# Mutating an antibody Fv against a HicB-like antitoxin

The starting design is a 220-residue antibody Fv, with heavy (HC) and light (LC) variable domains, modelled against a bacterial HicB-like antitoxin domain-containing protein.

Target sequence: MMNSRHLQYNVIFRPEPEGGFTALVPSLAGCISFGKDLSKAKEMIIDAIQGYLASLQKHGEPIPSDDENFVSSISIPKSLKAHYA

Starting design: VH: DVQLQESGPSLVKPSQTLSLTCSVTGDSISRGFWSWIRKFPGNRLEYMGYVDSSGDAWYNPSLKSRISITRDTSKNQYYLDLNSVTTEDTATYYCANQNFDYWGQGTLVTVSA VL: DIVLTQSPATLSVTPGNSVSLSCRASQSVEKYLHWYQQKSHESPRLLIKYASTRASGIPSRFSGSGSGTDFTLSINSVETEDFGMYFCQQLYRRPLTFGGGTKLEIK

Computed backbone of the complex, before any changes:
Amino acid sequence: MMNSRHLQYNVIFRPEPEGGFTALVPSLAGCISFGKDLSKAKEMIIDAIQGYLASLQKHGEPIPSDDENFVSSISIPKSLKAHYA
Amino acid sequence: DVQLQESGPSLVKPSQTLSLTCSVTGDSISRGFWSWIRKFPGNRLEYMGYVDSSGDAWYNPSLKSRISITRDTSKNQYYLDLNSVTTEDTATYYCANQNFDYWGQGTLVTVSA
Amino acid sequence: DIVLTQSPATLSVTPGNSVSLSCRASQSVEKYLHWYQQKSHESPRLLIKYASTRASGIPSRFSGSGSGTDFTLSINSVETEDFGMYFCQQLYRRPLTFGGGTKLEIK
């Protein structure tokens, strides 16, 4: 598998109550962006990541990546009395 | 190094439009999002809105349709227009970058008859 | 809007002592919370990002902790240059909001 020209970052897209999305990158402390729809939010977080990494380089800080991480969803049966957020 | 600098009039009359410029050096406003924040007398901070890397803006609903944030990437500047000001818009206005690690020094705008 | 409540409003301390400043959110903001210092009409200075990560160039006597709704900024061995206003800011969702501030002053 080829890869070394690209860094990988896992992104969470969180729907906003009034429409649109917040996009965030857990491996980059505080890196966020926003978009009116999922496509826009994806575009904006790519851009925000690049700015965040440039700041890390400028300050000589280590560049994290998610290259060796996998993310998956696992289903757990709900308890009828539990509140899930 | 990244620097942001607010400029514009320090005195605006009620009902007029408050217009400010943020000049950015050391980084390109073509990337990330670029914010306006204001601080009222009494130390209350309000996030006003931003312009993003594609030139689209987002505005705090508290400002309704009075606010416009635009940019000129060729000058590496972005702008705040706040319409129909009242004395309650008297505040120090700041511009800030996406990560909030760089702010302008702030410019006090007084709205007075 | 997510409301951030800072307490106390004013905190008096003798230089050399340690203090903790509180920021409480009206709903969870996870760790998307920043802390700022602001002196004498200067611009805000980012101290702590993402609840607990010090920003570049910030002295180690500043530290942040918390997640969800309760957050703390700690200043170990306060120095005379530390007096001023401290604000928290949430970045969990728009509109981004700030706390009302804590004034740190000499006792």
């Amino acid at each position: 598998m080829m890869n070394s020209r690209h860094l990988q970052y896992n992104v969470i897209f969180r729907p906003e109550p009034e429409g649109g999305f917040t996009a965030l990158v857990p491996s980059l402390a505080g890196c966020i962006s926003f978009g009116k729809d999922l496509s826009k939010a994806k575009e904006m977080i790519i851009d925000a990541i690049q700015g965040y990494l440039a700041s890390l380089q400028k300050h000589g800080e280590p560049i994290p990546s998610d290259d060796e991480n996998f993310v998956s969803s696992i289903s757990i049966p709900k308890s009828l009395k539990a509140h899930y957020a | 190094d990244v620097q942001l600098q607010e400029s514009g009039p320090s005195l605006v009359k009620p009902s007029q439009t408050l217009s400010l410029t943020c000049s950015v050096t050391g980084d390109s406003i073509s990337r990330g999002f670029w914010s306006w924040i204001r601080k009222f007398p009494g130390n209350r901070l309000e996030y006003m809105g931003y312009v993003d890397s594609s030139g689209d803006a987002w505005y705090n609903p508290s400002l309704k349709s009075r606010i416009s944030i635009t940019r000129d990437t060729s000058k590496n500047q972005y702008y705040l227009d706040l319409n129909s000001v009242t004395t309650e818009d008297t505040a120090t206005y700041y511009c800030a970058n996406q990560n909030f690690d760089y702010w302008g020094q702030g410019t006090l705008v007084t709205v007075s008859a | 809007d997510i409301v951030l409540t800072q307490s106390p409003a004013t905190l008096s301390v003798t230089p050399g002592n340690s203090v903790s400043l509180s920021c409480r959110a009206s709903q969870s903001v996870e760790k998307y919370l920043h802390w700022y210092q602001q002196k004498s009409h200067e611009s805000p200075r980012l101290l702590i990002k993402y609840a607990s990560t010090r920003a570049s160039g910030i002295p180690s006597r500043f530290s942040g902790s918390g997640s969800g709704t309760d957050f703390t900024l700690s200043i170990n061995s306060v120095e005379t240059e530390d007096f001023g206003m401290y604000f928290c800011q949430q970045l969990y969702r728009r509109p981004l909001t700030f706390g009302g501030g804590t004034k740190l002053e000499i006792k």

Nothing here is measured: the structures are computed, and each change in binding reflects how a structure predictor rates that variant's interface. Numbering is sequential along each chain. Antibody residues carry HC or LC, and all others belong to the target.

The HC sits mainly on a target helix. HC Asp52, Ser54 and Asp56 gather around Lys40, HC Gly32 and Ser53 hydrogen-bond to Asp47, and HC Gln98 meets Ala48. LC Tyr32, Tyr50 and Leu91 cover a nonpolar patch formed by Leu24, Ala29, Gly30 and Ile32, while the third LC binding loop reaches Arg14 and Glu16. Both chains touch Phe34.

## HC phenylalanine 33 to tyrosine, HC tryptophan 58 to tyrosine

In the starting design, the first parent sequence, HC Phe33 rests on Phe34 and HC Trp58 has no stable target contact. The mutant ranks lower. HC Tyr33 touches Ser33 and hydrogen-bonds to the Phe34 backbone, while HC Tyr58 remains unengaged. HC Tyr50 leaves Phe34 and LC Arg94 loses its salt bridge to Glu16, which may outweigh the new bond.

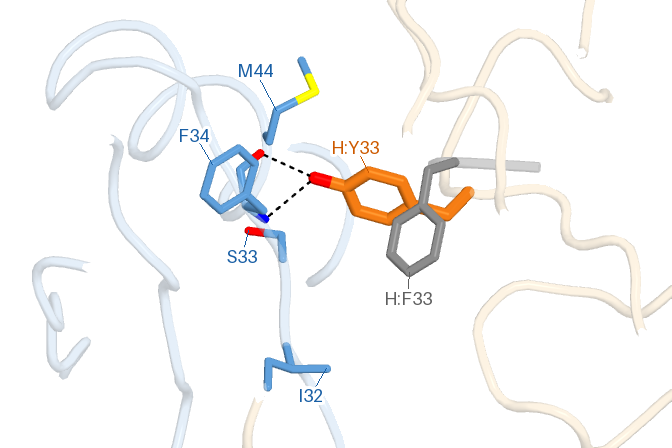
HC phenylalanine 33 (gray) to tyrosine (orange), with target Ile32, Ser33, Phe34 and Met44 in blue. Dashes in these pictures mark polar contacts in a single prediction; the text goes by what most predictions agree on, which may be fewer bonds.

## HC asparagine 99 to histidine, LC leucine 96 to phenylalanine

HC Asn99 grazes Tyr52 and Ser55, and LC Leu96 just reaches Phe34. Predicted binding is weaker. HC His99 finds no lasting partner. LC Phe96 settles against Phe34, but HC Phe33 and Tyr50 come off it, suggesting that the added ring displaces existing packing.

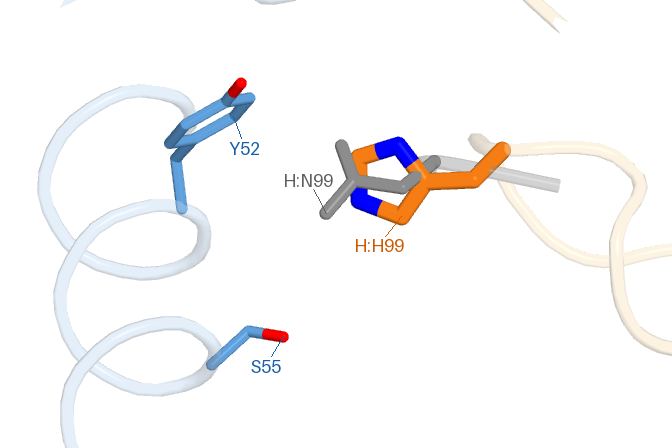
HC asparagine 99 to histidine, beside target Tyr52 and Ser55.

## LC threonine 53 to methionine, LC leucine 96 to valine

LC Thr53 and Leu96 make glancing contact with Ala29 and Phe34, respectively. With both mutations, predicted affinity falls. LC Met53 lies against Ala29, but the shorter LC Val96 has no steady contact. HC Phe33 also leaves Phe34 and LC Lys49 loses its hydrogen bond to Tyr52, losses that may cost more than the methionine adds.

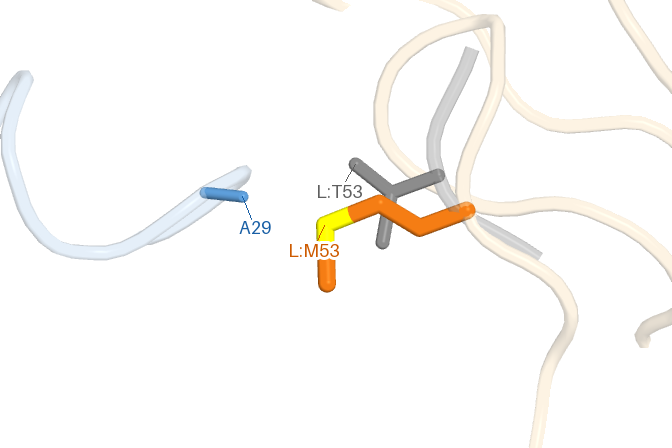
LC threonine 53 to methionine, with target Ala29.

## HC serine 53 to lysine, HC asparagine 99 to valine

HC Ser53 hydrogen-bonds to Asp47, while HC Asn99 brushes Tyr52 and Ser55. Predicted binding is reduced. HC Lys53 forms a salt bridge with Glu43 and lies along Met44, but HC Val99 does not engage. Hydrogen bonds to Asp47, Ala48 and Tyr52 disappear, and the new charge pair apparently does not compensate.

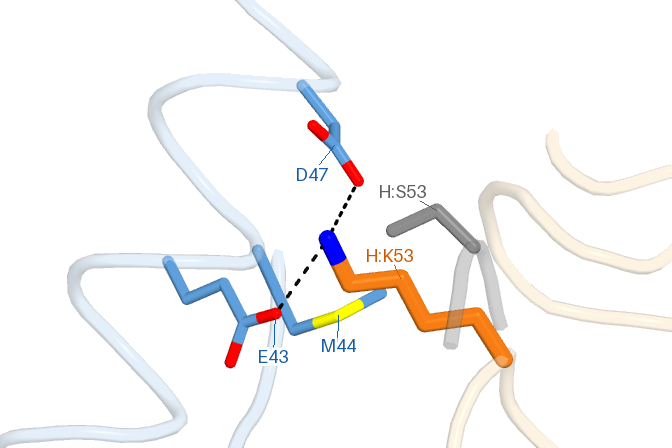
HC serine 53 to lysine, near target Glu43, Met44 and Asp47.

## HC aspartate 52 to glycine, LC arginine 94 to serine

HC Asp52 pairs with Lys40 and touches Met44; LC Arg94 pairs with Glu16 and touches Phe34. This mutant ranks far lower. Its placement is too uncertain for contacts to be read. Removing a salt bridge from each chain is a plausible cause, though this mutant cannot separate the two effects.

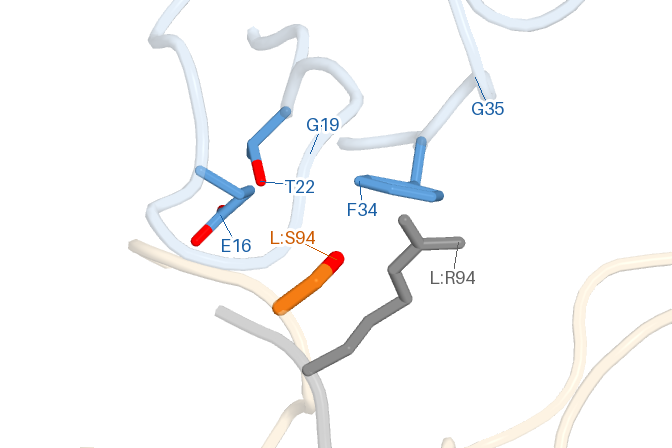
LC arginine 94 to serine, with target Glu16, Thr22 and Phe34.

## LC tyrosine 92 to isoleucine

LC Tyr92 leans on Arg14 and hydrogen-bonds to it through its own backbone. Predicted binding is stronger, and the mutant becomes the parent sequence. LC Ile92 still touches Arg14, but its backbone now bonds to Thr22. Nearby, LC Arg94 gains packing and a backbone hydrogen bond with Glu16. The smaller, branched side chain may let the loop settle better against the target's strands.

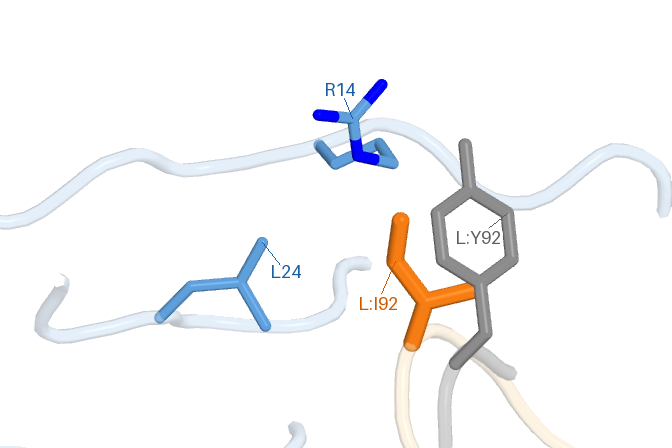
LC tyrosine 92 to isoleucine, beside target Arg14 and Leu24.

## HC aspartate 52 to glycine

This time the residue that pairs with Lys40 and touches Met44 is mutated alone. Predicted affinity falls sharply, and again no reliable binding arrangement emerges. The glycine is therefore damaging by itself in the model, probably because the aspartate anchors the loop on Lys40, although added backbone flexibility could contribute.

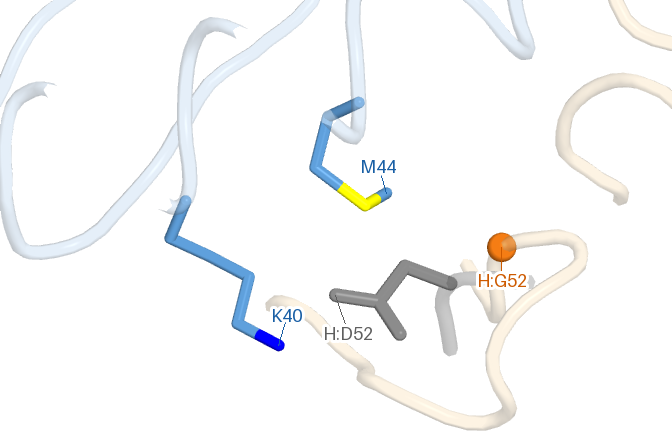
HC aspartate 52 to glycine, with target Lys40 and Met44.

## HC glutamine 98 to lysine

HC Gln98 sits against Ala48 and hydrogen-bonds to its backbone. Predicted binding is much weaker. HC Lys98 only skims Ile32, Ser33, Asp47 and Ala48, and the antibody shifts, losing contacts with Arg14, Phe34 and His59. A positive charge is probably hard to accommodate here without a firm acidic partner.

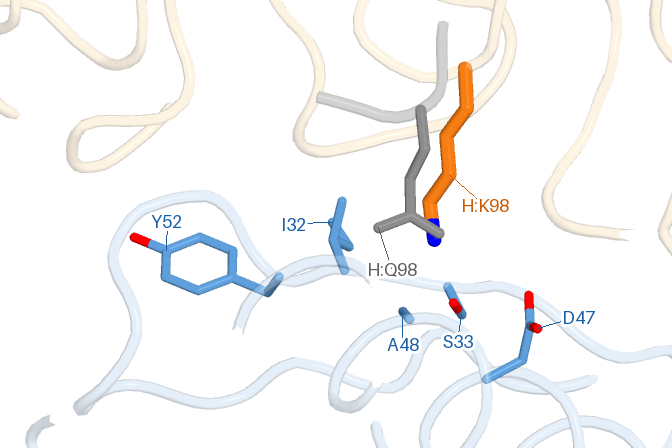
HC glutamine 98 to lysine, among target Ile32, Ser33, Asp47 and Ala48.

## HC arginine 31 to aspartate, LC isoleucine 92 to phenylalanine

HC Arg31 lightly touches Asp47, Gln50 and Ala54, while LC Ile92 contacts Arg14 and Thr22. The pair ranks far below the parent sequence. HC Asp31 puts a negative charge near Asp47. LC Phe92 bonds to Arg14 through its backbone, as tyrosine does, and LC Arg94 loses its added contacts with Glu16. Repulsion and a poorer loop fit may both contribute.

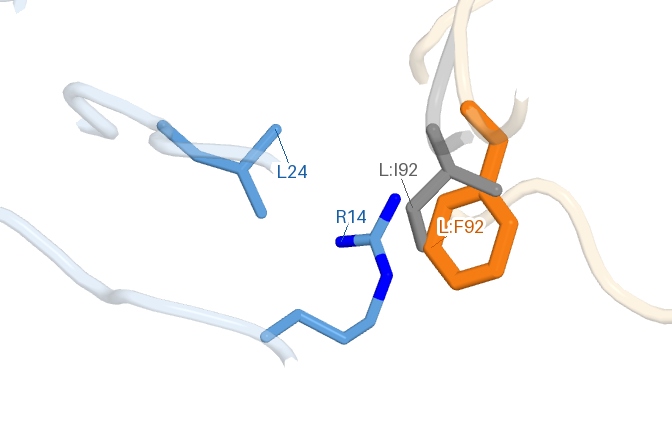
LC isoleucine 92 to phenylalanine, with target Arg14 and Leu24.

## HC asparagine 99 to tryptophan, LC tyrosine 50 to histidine

HC Asn99 hardly reaches Tyr52 and Ser55, and LC Tyr50 covers Ala29 and Gly30. Predicted affinity rises, so both mutations join the parent sequence. HC Trp99 packs against Cys31, Ala48 and Tyr52, although HC Gln98 lets go of Ala48. LC His50 keeps the tyrosine's packing and adds a hydrogen bond to the Gly30 backbone. The broad indole plausibly fills space between the target's loop and helix, but either mutation could supply the gain.

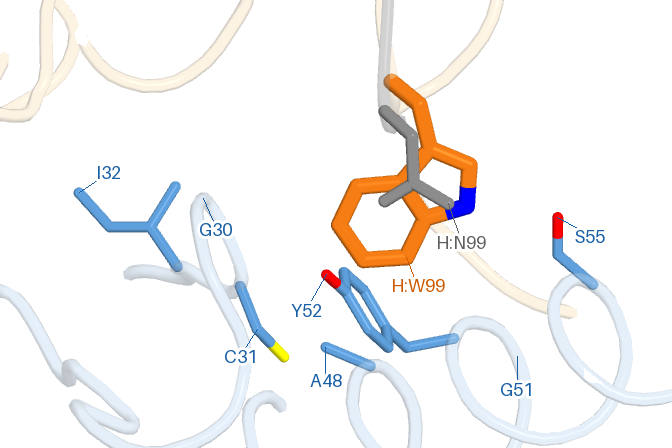
HC asparagine 99 to tryptophan, among target Cys31, Ala48, Gly51 and Tyr52.

## LC glutamate 30 to aspartate, LC isoleucine 92 to tyrosine

In the parent sequence, LC Glu30 forms a salt bridge with Arg14 and the LC Ile92 backbone bonds to Thr22. Predicted binding is essentially unchanged, and neither mutation is kept. The shorter LC Asp30 loses Arg14, while LC Tyr92 packs against it and hydrogen-bonds to it. One way of holding the arginine may simply replace another.

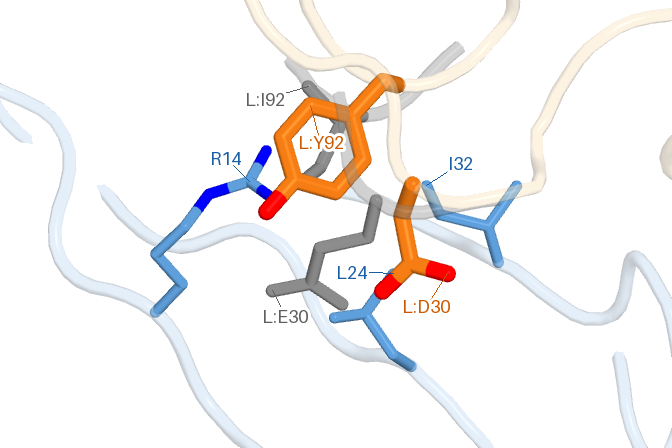
LC isoleucine 92 to tyrosine and LC glutamate 30 to aspartate, with target Arg14, Leu24 and Ile32.

## HC aspartate 56 to glutamate, LC arginine 94 to phenylalanine

HC Asp56 pairs with Lys40, and LC Arg94 engages Glu16, Phe34 and the Gly35 backbone. Predicted binding is greatly reduced. HC Glu56 keeps the Lys40 salt bridge and adds one to Lys36, whereas LC Phe94 retains only Phe34. The arginine's lost polar contacts seem the likelier cause, although neither mutation is tested alone.

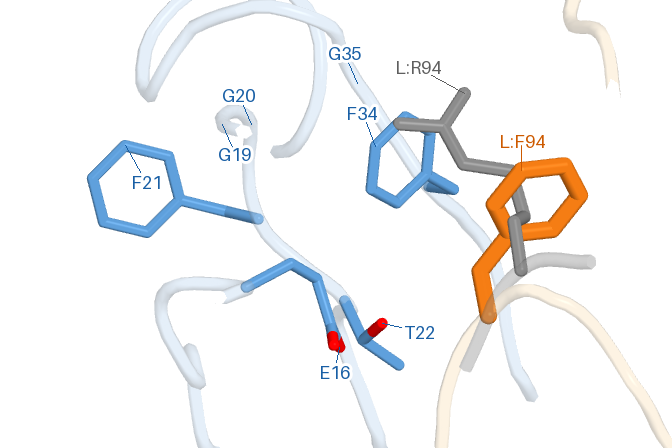
LC arginine 94 to phenylalanine, near target Glu16, Phe34 and Gly35.

## HC tryptophan 99 to leucine, LC proline 95 to histidine

HC Trp99 spans Cys31, Ala48 and Tyr52; LC Pro95 has no persistent target contact. The mutant ranks much lower. HC Leu99 reaches only Tyr52, LC His95 stays unengaged, and hydrogen bonds to Asp47 and Gly30 are lost. Leucine probably underfills the site, and removing the proline may also disturb its loop.

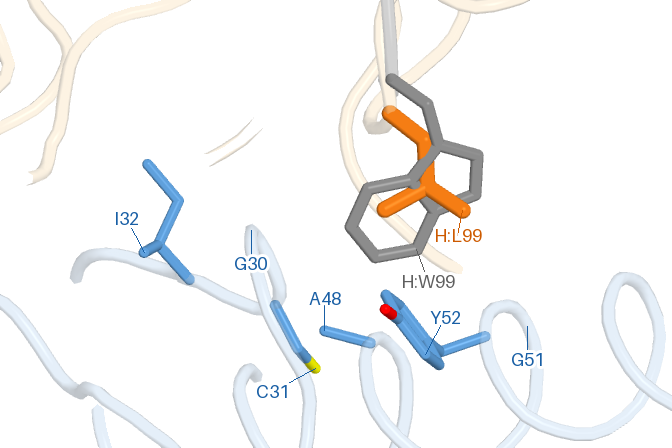
HC tryptophan 99 to leucine, with target Cys31, Ala48 and Tyr52.

## HC glycine 32 to leucine, HC tyrosine 50 to proline

The HC Gly32 backbone bonds to Asp47, and HC Tyr50 rests on Phe34. The mutant ranks about level with the parent sequence, which stays in place. HC Leu32 keeps the backbone bond and adds packing against Asp47 and Gly51, while HC Pro50 and Phe33 lose hold of Phe34. The gains and losses may cancel.

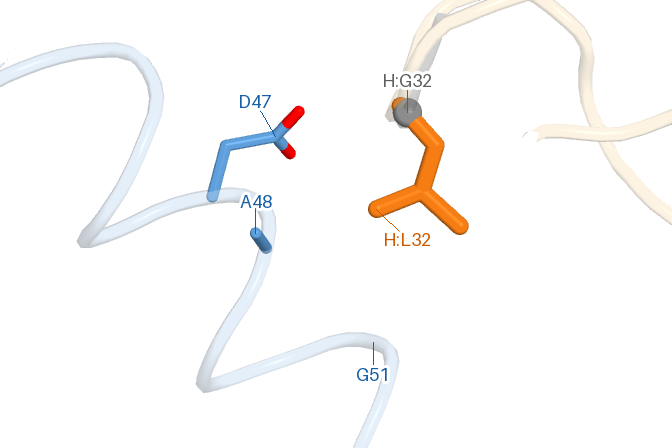
HC glycine 32 to leucine, beside target Asp47, Ala48 and Gly51.

## HC arginine 31 to methionine, HC tryptophan 99 to methionine

HC Arg31 grazes Asp47, while HC Trp99 lies against Cys31, Ala48 and Tyr52. Predicted affinity falls steeply. HC Met31 is as marginal a contact as the arginine, and HC Met99 holds only Tyr52. The resemblance to the leucine mutant suggests that this site needs breadth as well as hydrophobicity, though losing the arginine's charge could also matter.

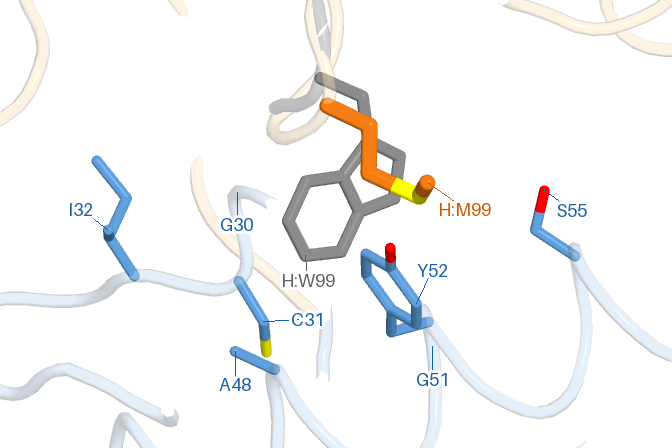
HC tryptophan 99 to methionine, among target Cys31, Ala48 and Tyr52.

## HC serine 54 to arginine

HC Ser54 hydrogen-bonds to Lys40. The mutation leaves predicted binding about the same and is not carried forward. HC Arg54 instead lies against Glu43 and forms a salt bridge with it, apparently an even exchange.

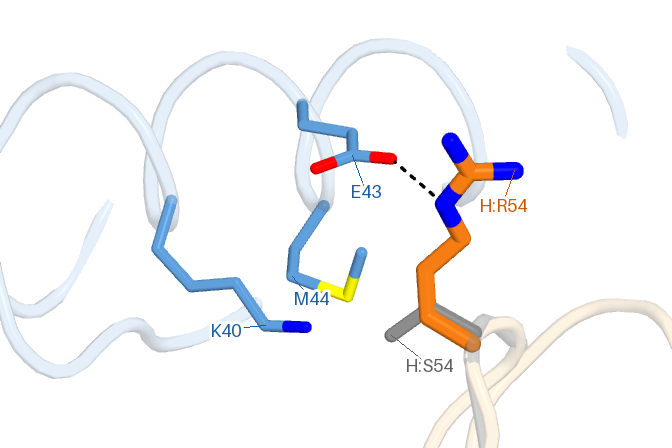
HC serine 54 to arginine, with target Lys40, Glu43 and Met44.

## HC phenylalanine 33 to glutamine, LC leucine 91 to phenylalanine

HC Phe33 touches Phe34, and LC Leu91 touches Ile32. Predicted binding is improved, and both mutations are kept. LC Phe91 covers Gly30 as well as Ile32, while HC Gln33 only brushes Ser33. LC Arg93 trades packing for a salt bridge to Glu16, and LC Ile92 loses its bond to Thr22. Wider coverage of the nonpolar patch may explain the gain, but the two mutations are not separated.

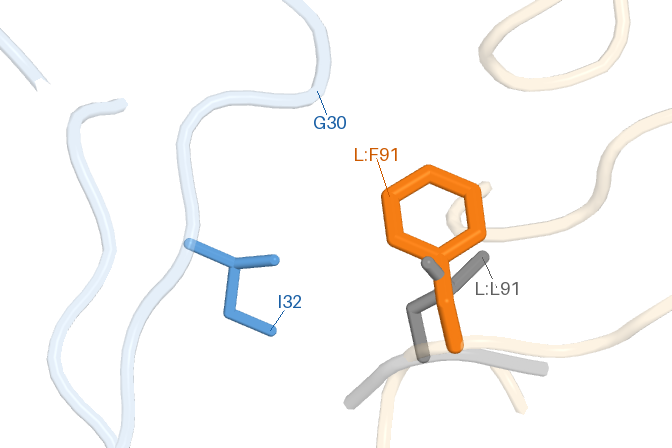
LC leucine 91 to phenylalanine, beside target Gly30 and Ile32.

## The final design and what the predictions favor

Best design overall: VH: DVQLQESGPSLVKPSQTLSLTCSVTGDSISRGQWSWIRKFPGNRLEYMGYVDSSGDAWYNPSLKSRISITRDTSKNQYYLDLNSVTTEDTATYYCANQWFDYWGQGTLVTVSA VL: DIVLTQSPATLSVTPGNSVSLSCRASQSVEKYLHWYQQKSHESPRLLIKHASTRASGIPSRFSGSGSGTDFTLSINSVETEDFGMYFCQQFIRRPLTFGGGTKLEIK

It carries HC Gln33 and Trp99 together with LC His50, Phe91 and Ile92. It ranks far higher than the starting design, and its interface is predicted with confidence.

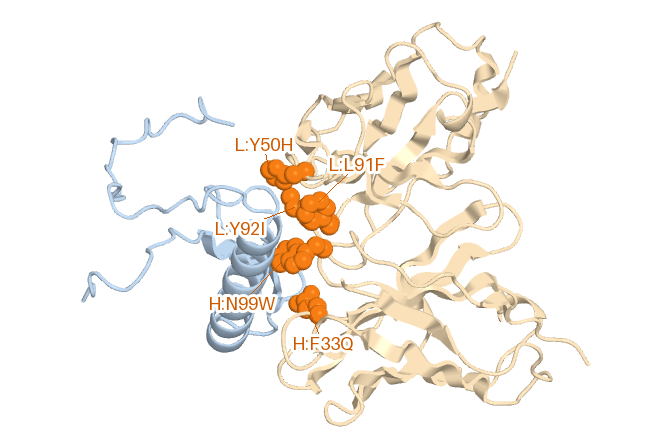
The final complex, with the target pale blue, the antibody pale orange and the side chains that differ from the start as orange spheres.

The predictions favor an acidic, polar cluster around target Lys40, supplied by HC Asp52, Ser54 and Asp56. The evidence is clearest for HC Asp52, whereas HC position 54 also tolerates arginine. Further along the helix, the HC Gly32 backbone bonds to Asp47 and HC Arg31 to Gln50.

Broad aromatic side chains are favored around the target's Ala29 to Ile32 stretch and the neighboring helix. HC Trp99 covers Cys31, Ala48, Gly51 and Tyr52, LC Phe91 and Tyr32 cover Gly30 and Ile32, and LC His50 bonds to the Gly30 backbone. Support for the newly introduced rings comes only from paired mutations.

On the strands, the final model matches charges, pairing LC Glu30 with Arg14 and LC Arg93 with Glu16, while LC Arg94 rests on Phe34. Isoleucine at LC position 92 helps in the starting background but has no steady contact in the final model, so it may act through loop shape.

The predictions argue most directly against glycine at HC position 52 and lysine at HC position 98. Paired mutants also caution against an acid near Asp47, a smaller side chain in place of HC Trp99, and replacing LC Arg94 with an uncharged residue.